The target was a winged helix DNA-binding domain-containing protein from Actinomycetes.

Target sequence: MSKQPAQEEHPAPKHQADSEIQQEPEAKVHQHPRHELSEVLHQPVRFSIAAALAKTETMDFKDLRNTIQVSDSVLSKQLSTLEKAGFIEVKKAFVGKFPRTSVRLTAVGHQAWEHHMATLRLIAGQ

Starting antibody Fv, with VH and VL each numbered sequentially: VH: QITLKESGPTLVKPTQTLTLTCTFSGFSVSSKWVLASWIRQPPGKALEWLASIDEDDNKLNNPSLKSRLTVTKDTSKNQVVLTMTNMDPVDTATYYCARLIMRRYINKGFDVWGQGTLVTVSS VL: DIQMTQSPSSLSTSVGDRVTITCRASQGISSYLAWYQQKPGKAPKLLIYAASSLQSGVASRFSGSGSGTDFTFTISSLQPEDVATYFCQQSSSLQFTFGQGTKLEIK

All structures and effects on binding described here were computed rather than measured, and are at best plausible estimates.

## Design 1: VH Arg104Ser

The predicted binding outlook for VH Arg104Ser was negative. In the starting design, this CDR-H3 arginine hydrogen-bonded through its backbone to target His110. Serine could in principle do the same, so the old contact did not explain the result, and the variant could not be placed reliably on the target. The starting design remained the current lead.

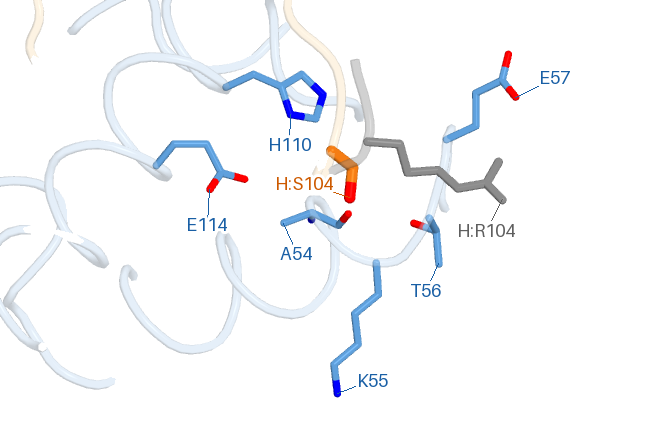
VH Arg104Ser laid onto the earlier pose, with the old side chain in gray, the new one in orange and target residues, including Thr56, Glu57 and His110, in blue. Throughout, dashed lines are the polar contacts of just the one model drawn; the text goes by what most predictions agree on, which may be fewer bonds.

## Design 2: VH Asn58Trp

Modelled engagement of the target waned with VH Asn58Trp, and the mutation was dropped. In CDR-H2, Asn58 had hydrogen-bonded to the backbone of target Gly86 and rested against that loop residue and helical Val108. No dependable pose emerged for tryptophan, but its large ring may have been unable to reproduce this close polar fit.

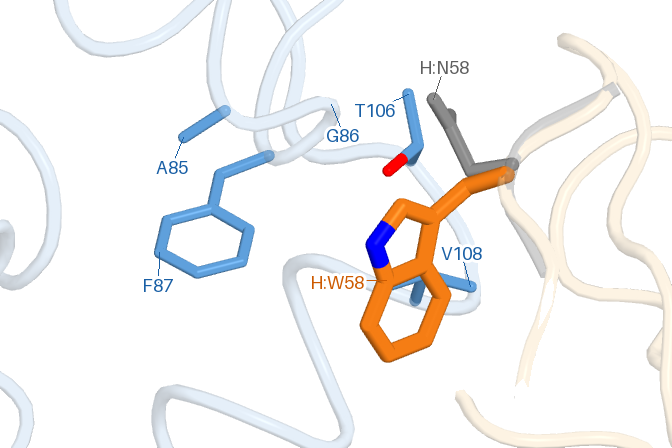
VH Asn58Trp overlaid on the earlier pose near target Gly86, Phe87 and Val108.

## Design 3: VH Asn58Ser

Introducing VH Asn58Ser decreased predicted affinity, so asparagine stayed. Serine can form hydrogen bonds, but it may have been too short to reach the backbone of target Gly86 while also covering Val108. Although its pose was uncertain, the result suggested that being small and polar was not enough here.

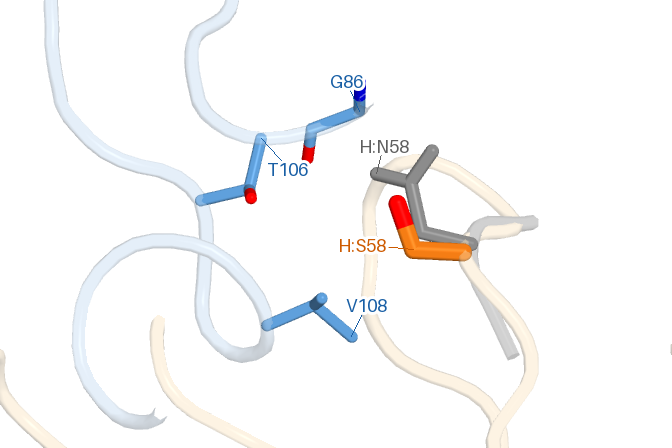
VH Asn58Ser overlaid on the earlier pose near target Gly86, Thr106 and Val108.

## Design 4: VH Leu60Val

The VH Leu60Val variant was predicted to associate less readily than the current lead and was set aside. Leu60, in CDR-H2, had only grazed target Val108 and Gln111. The shorter valine might have lost that reach, but such faint contacts, with no reliable new pose, explained little.

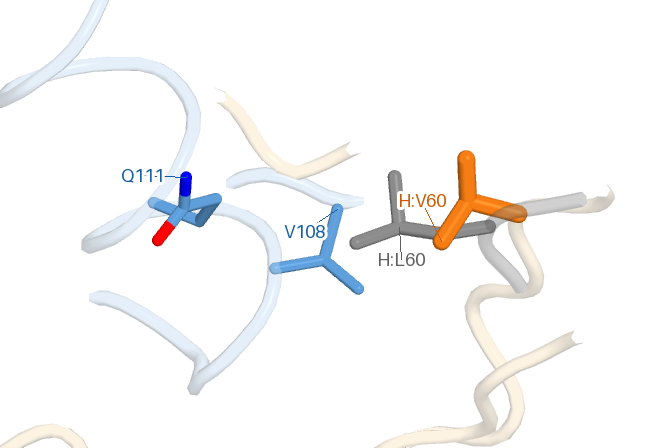
VH Leu60Val overlaid on the earlier pose beside target Val108 and Gln111.

## Design 5: VL Ser92Tyr

The VL Ser92Tyr variant was expected to lose affinity and was not kept. Ser92, in CDR-L3, had made a backbone hydrogen bond to target His115. That bond did not require a serine side chain, and the variant's placement was unresolved, so the contacts gave no clear cause.

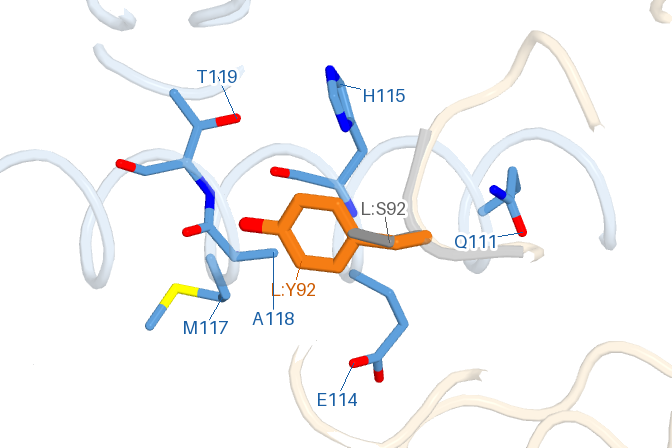
VL Ser92Tyr overlaid on the earlier pose near target Gln111, His115 and Ala118.

## Design 6: VH Asn58Met

For VH Asn58Met, the computed binding outlook was unfavorable, and the current lead stood. Methionine, which yielded no trustworthy pose, is flexible but lacks the amide that could bond to the backbone of target Gly86. Aromatic, small polar and flexible nonpolar replacements had now all fared worse, suggesting that both the size and the polarity of asparagine mattered.

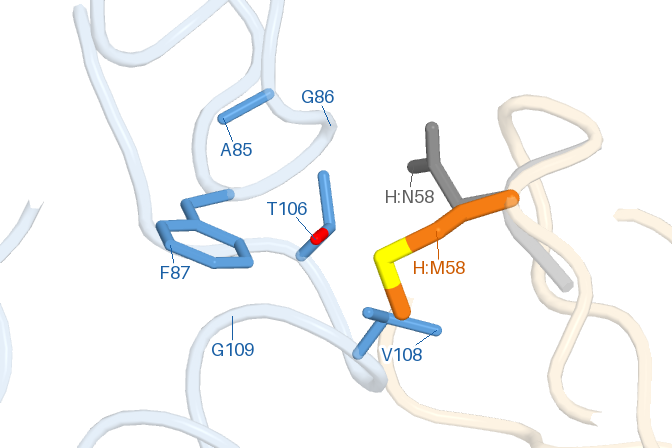
VH Asn58Met overlaid on the earlier pose near target Gly86, Thr106 and Val108.

## Design 7: VH Glu55Asp

Predicted engagement weakened with VH Glu55Asp, so glutamate was retained. This CDR-H2 residue had formed a salt bridge with target Arg104, on a strand, and lain against both it and Thr106. Aspartate keeps the charge but is one methylene shorter. Insufficient reach was a plausible cause, though there was no firm pose to confirm it.

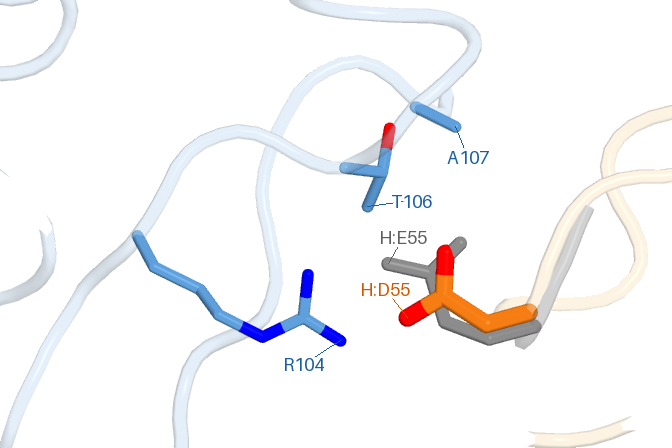
VH Glu55Asp overlaid on the earlier pose beside target Arg104, Thr106 and Ala107.

## Design 8: VH Arg103Tyr

Introducing VH Arg103Tyr lowered computed affinity, and the mutation was discarded. Arg103, in CDR-H3, had made only glancing contact with target Glu57 and His110. Tyrosine could not be positioned with confidence, but removing a positive charge near that glutamate may have cost an attraction that needs no tight packing.

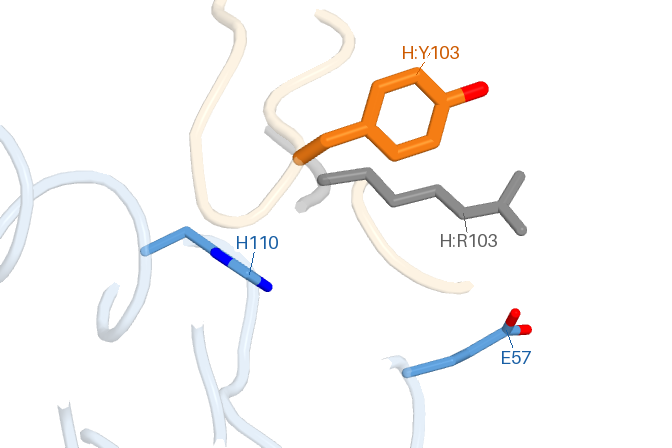
VH Arg103Tyr overlaid on the earlier pose beside target Glu57 and His110.

## Design 9: VH Arg104Phe

The VH Arg104Phe variant was modelled as associating less readily than the current lead and was not carried forward. A rigid, nonpolar ring replaced a flexible, charged chain, and no settled pose resulted. As with serine, the arginine's backbone bond to target His110 did not account for the loss.

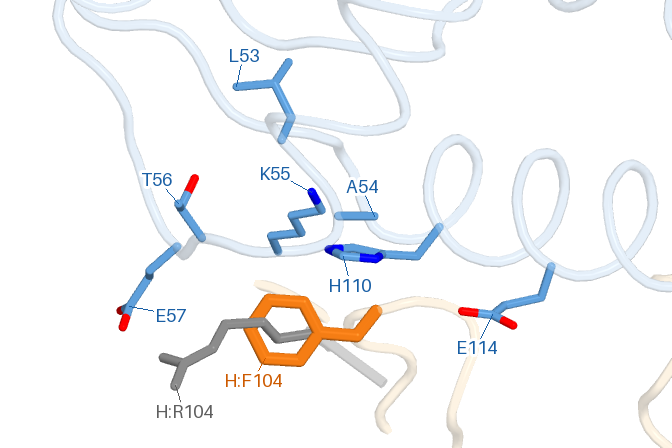
VH Arg104Phe overlaid on the earlier pose near target Ala54, Glu57 and His110.

## Design 10: VL Tyr32Glu

VL Tyr32Glu was expected to cost affinity, so tyrosine remained. In CDR-L1, Tyr32 had leaned on target Glu114 and hydrogen-bonded to it. The variant's pose was uncertain, but glutamate would remove the ring and its hydroxyl donor while bringing a negative charge toward an acidic residue, probably a poor exchange.

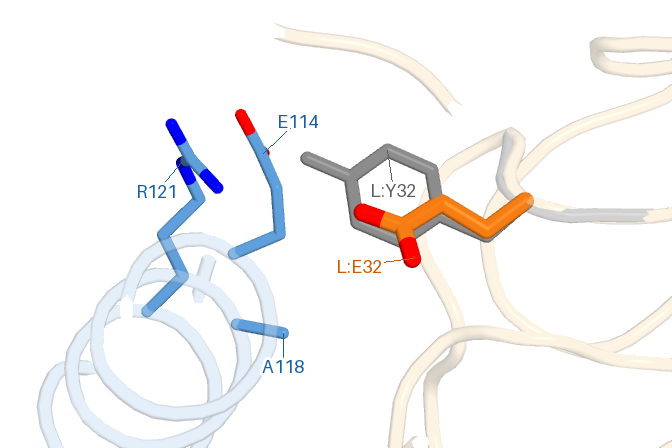
VL Tyr32Glu overlaid on the earlier pose near target Glu114, Ala118 and Arg121.

## Design 11: VH Glu55Tyr

The predicted binding outlook for VH Glu55Tyr was roughly neutral. Tyrosine gave up the salt bridge to target Arg104 and the packing against Thr106, and merely brushed the arginine. The binder also shifted: VL Ile2 and VL Gln27 met target Glu36, VL Gln3 met target Lys28, and VL Tyr32 no longer packed against target Glu114.

The new contacts may have offset the losses, so the tie did not show that tyrosine could do the job of glutamate. The current lead was unchanged.

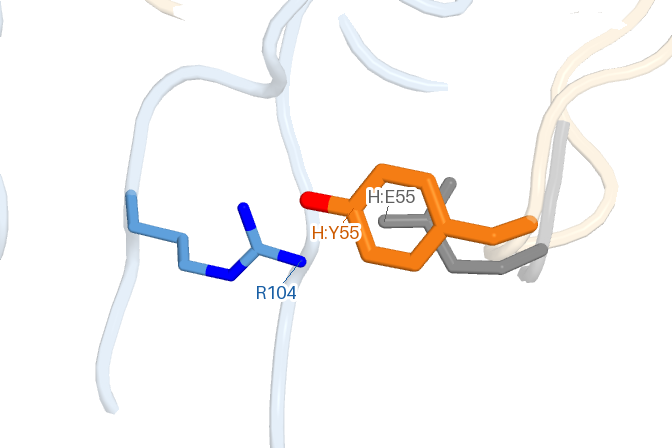
VH Glu55Tyr beside target Arg104, with the old binder laid onto the new pose.

## Design 12: VH Asp56Val

Modelled engagement of the target intensified greatly with VH Asp56Val, and this variant became the current lead. In CDR-H2, Asp56 had formed a salt bridge with target Arg104 and touched Thr106, but it also pressed against the like-charged target Glu89. Valine kept the packing against Thr106 as the binder moved into a shifted pose.

Relief of the repulsion probably outweighed the lost salt bridge, and a nonpolar side chain is also cheaper to remove from water. The example showed why a charged residue has to be judged against all its neighbors.

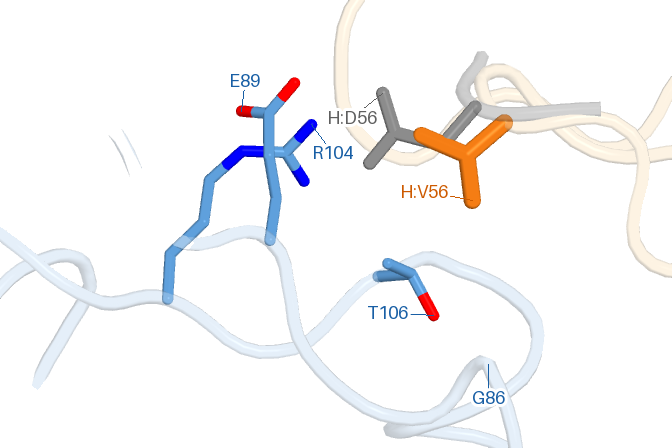
VH Asp56Val among target Gly86, Glu89, Arg104 and Thr106.

## Design 13: VL Ser92Tyr

Introducing VL Ser92Tyr into the current lead, which now carried VH Val56, left predicted affinity about unchanged. Here serine only skimmed target Gln111, Glu114, His115 and Ala118. Tyrosine lay against His115 and Ala118, hydrogen-bonded to target Thr119 and made a backbone hydrogen bond to Gln111.

Elsewhere, VH Trp33 traded packing against target Arg104 for Thr106, and VH Val56 reached target Glu89. However, VH Leu35 lost its contact with target Ala107, as did VH Arg104 with target Glu57. Gains and losses apparently balanced, and the mutation was not adopted.

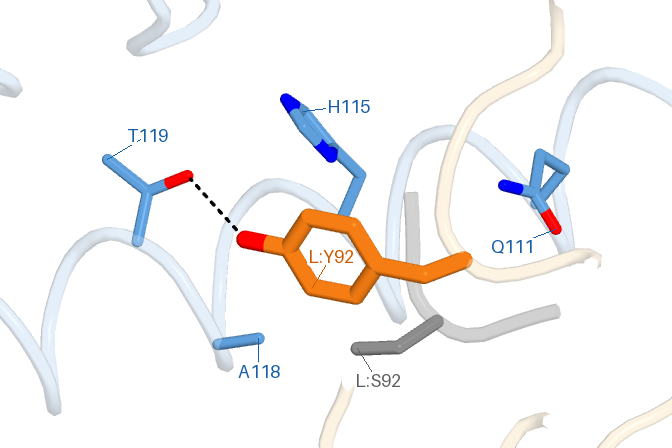
VL Ser92Tyr beside target Gln111, His115, Ala118 and Thr119.

## Design 14: VH Arg104Ser

With VH Val56 in place, the VH Arg104Ser variant was predicted to associate more readily than the current lead, and it took over that role. The arginine had been resting against target Thr56 and Glu57. Serine instead sat against target Ala54 and hydrogen-bonded to His110 through both backbone and side chain. The pose shifted, bringing VH Trp33 against target Thr106 and Ala107 and VH Val56 against target Glu89, while VL Ser91 lost its backbone bond to target Gln111.

The same mutation had been unfavorable in the starting design. Its value therefore depended on VH Asp56Val, perhaps because the altered pose let a small hydroxyl side chain settle beside target His110.

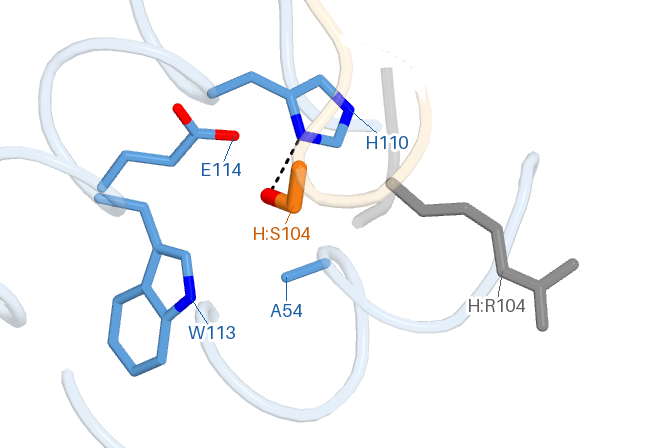
VH Arg104Ser near target Ala54, His110, Trp113 and Glu114, with the old binder laid onto the new pose.

## Design 15: VH Glu55Gln

The VH Glu55Gln variant was expected to lose a great deal of affinity and was rejected. In the current lead, Glu55 formed a salt bridge with target Arg104, packed against it and Thr106, and hydrogen-bonded to the backbone of target Ala107. Glutamine has nearly the same shape without the charge. This pointed to the charge as important in this pose, although the variant itself could not be placed reliably.

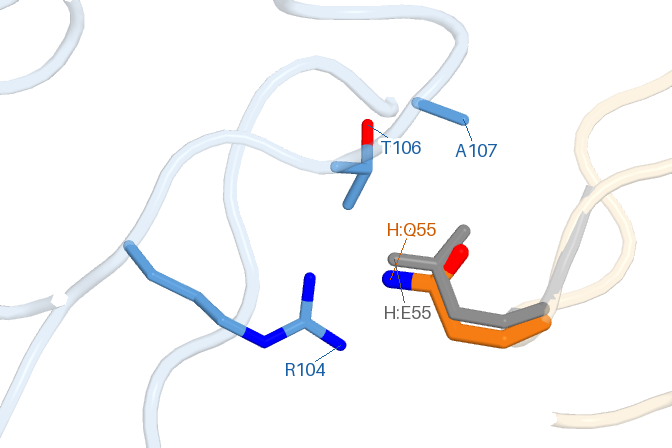
VH Glu55Gln overlaid on the earlier pose beside target Arg104, Thr106 and Ala107.

## Design 16: VL Phe96Tyr

For VL Phe96Tyr, the computed binding outlook was about neutral. Either ring at this CDR-L3 position lay against target Gln111, and tyrosine added a hydrogen bond to it. VL Ser91 regained its backbone bond to the same glutamine, but VH Arg103 lost a hydrogen bond to the backbone of target Thr56. New bonds often just replace bonds to water, which may have limited the benefit. Phenylalanine was kept.

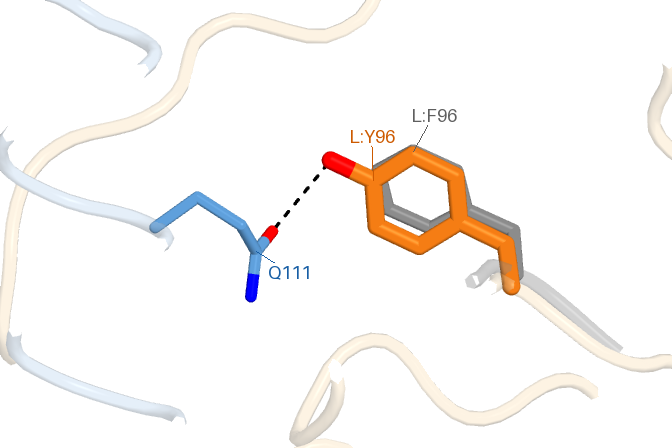
VL Phe96Tyr beside target Gln111.

## Design 17: VH Asp54Glu

Predicted engagement fell sharply with VH Asp54Glu, and aspartate was retained. In CDR-H2, Asp54 had nestled against target Ala107 and Val108 at the start of a helix and hydrogen-bonded to the Val108 backbone. Exposed backbone amides at such a site suit a precisely placed carboxylate. Glutamate gave no dependable pose, but its extra methylene probably spoiled that geometry.

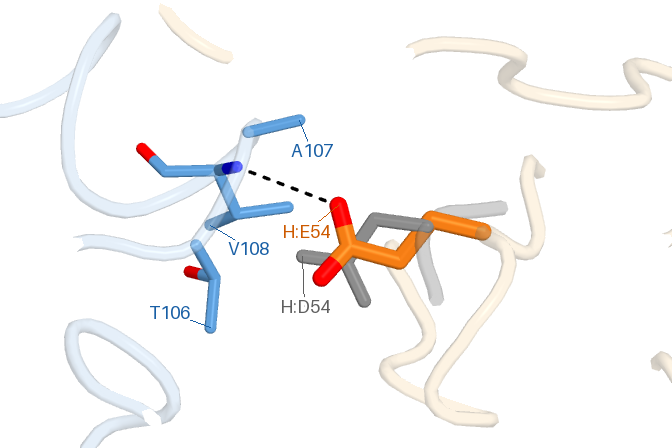
VH Asp54Glu near target Thr106, Ala107 and Val108.

## The final design

Design 14, carrying VH Asp56Val and VH Arg104Ser, was the best overall. It was predicted to bind far better than the starting design, and its interface was modelled with confidence.

Final sequence: VH: QITLKESGPTLVKPTQTLTLTCTFSGFSVSSKWVLASWIRQPPGKALEWLASIDEVDNKLNNPSLKSRLTVTKDTSKNQVVLTMTNMDPVDTATYYCARLIMRSYINKGFDVWGQGTLVTVSS VL: DIQMTQSPSSLSTSVGDRVTITCRASQGISSYLAWYQQKPGKAPKLLIYAASSLQSGVASRFSGSGSGTDFTFTISSLQPEDVATYFCQQSSSLQFTFGQGTKLEIK

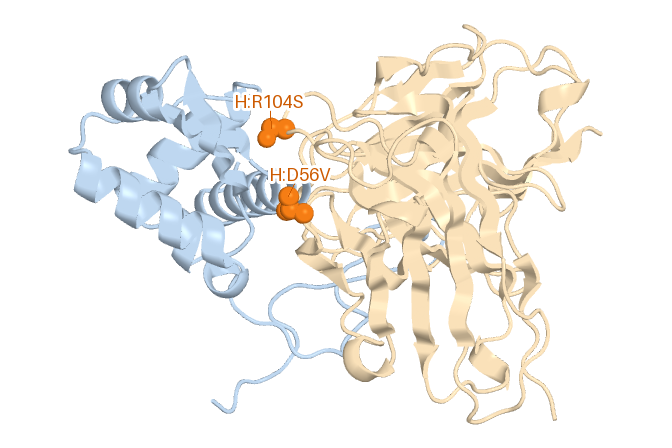
The whole final complex, with the target in pale blue, the binder in pale orange and the side chains from VH Asp56Val and VH Arg104Ser as orange spheres.

## What the predictions favored

The largest effects arose in CDR-H2, facing target Gly86, Glu89 and the stretch from Arg104 to Val108. The predictions favored a short acid at VH 54 for the target backbone, glutamate at VH 55 for target Arg104, a small nonpolar valine at VH 56 and an asparagine amide at VH 58, with leucine retained at VH 60. In CDR-H3, they favored VH Arg103, which ended in a salt bridge with target Glu57, and serine at VH 104 beside target His110, though only with VH Val56 present.

Aromatic residues suited the target helix, with VL Tyr32 against Glu114 and either phenylalanine or tyrosine at VL 96 against Gln111. VH Trp33 and VH Met102 supplied broad packing around target Ala107 and His110, although neither was varied.

The predictions argued against acids at VH 56 or VL 32, where they would face target glutamates, and against lengthening VH Asp54, replacing VH Asn58 or exchanging VH Glu55 for aspartate or glutamine. Matching charge and reach to each target neighbor appeared to matter more than simply adding contacts.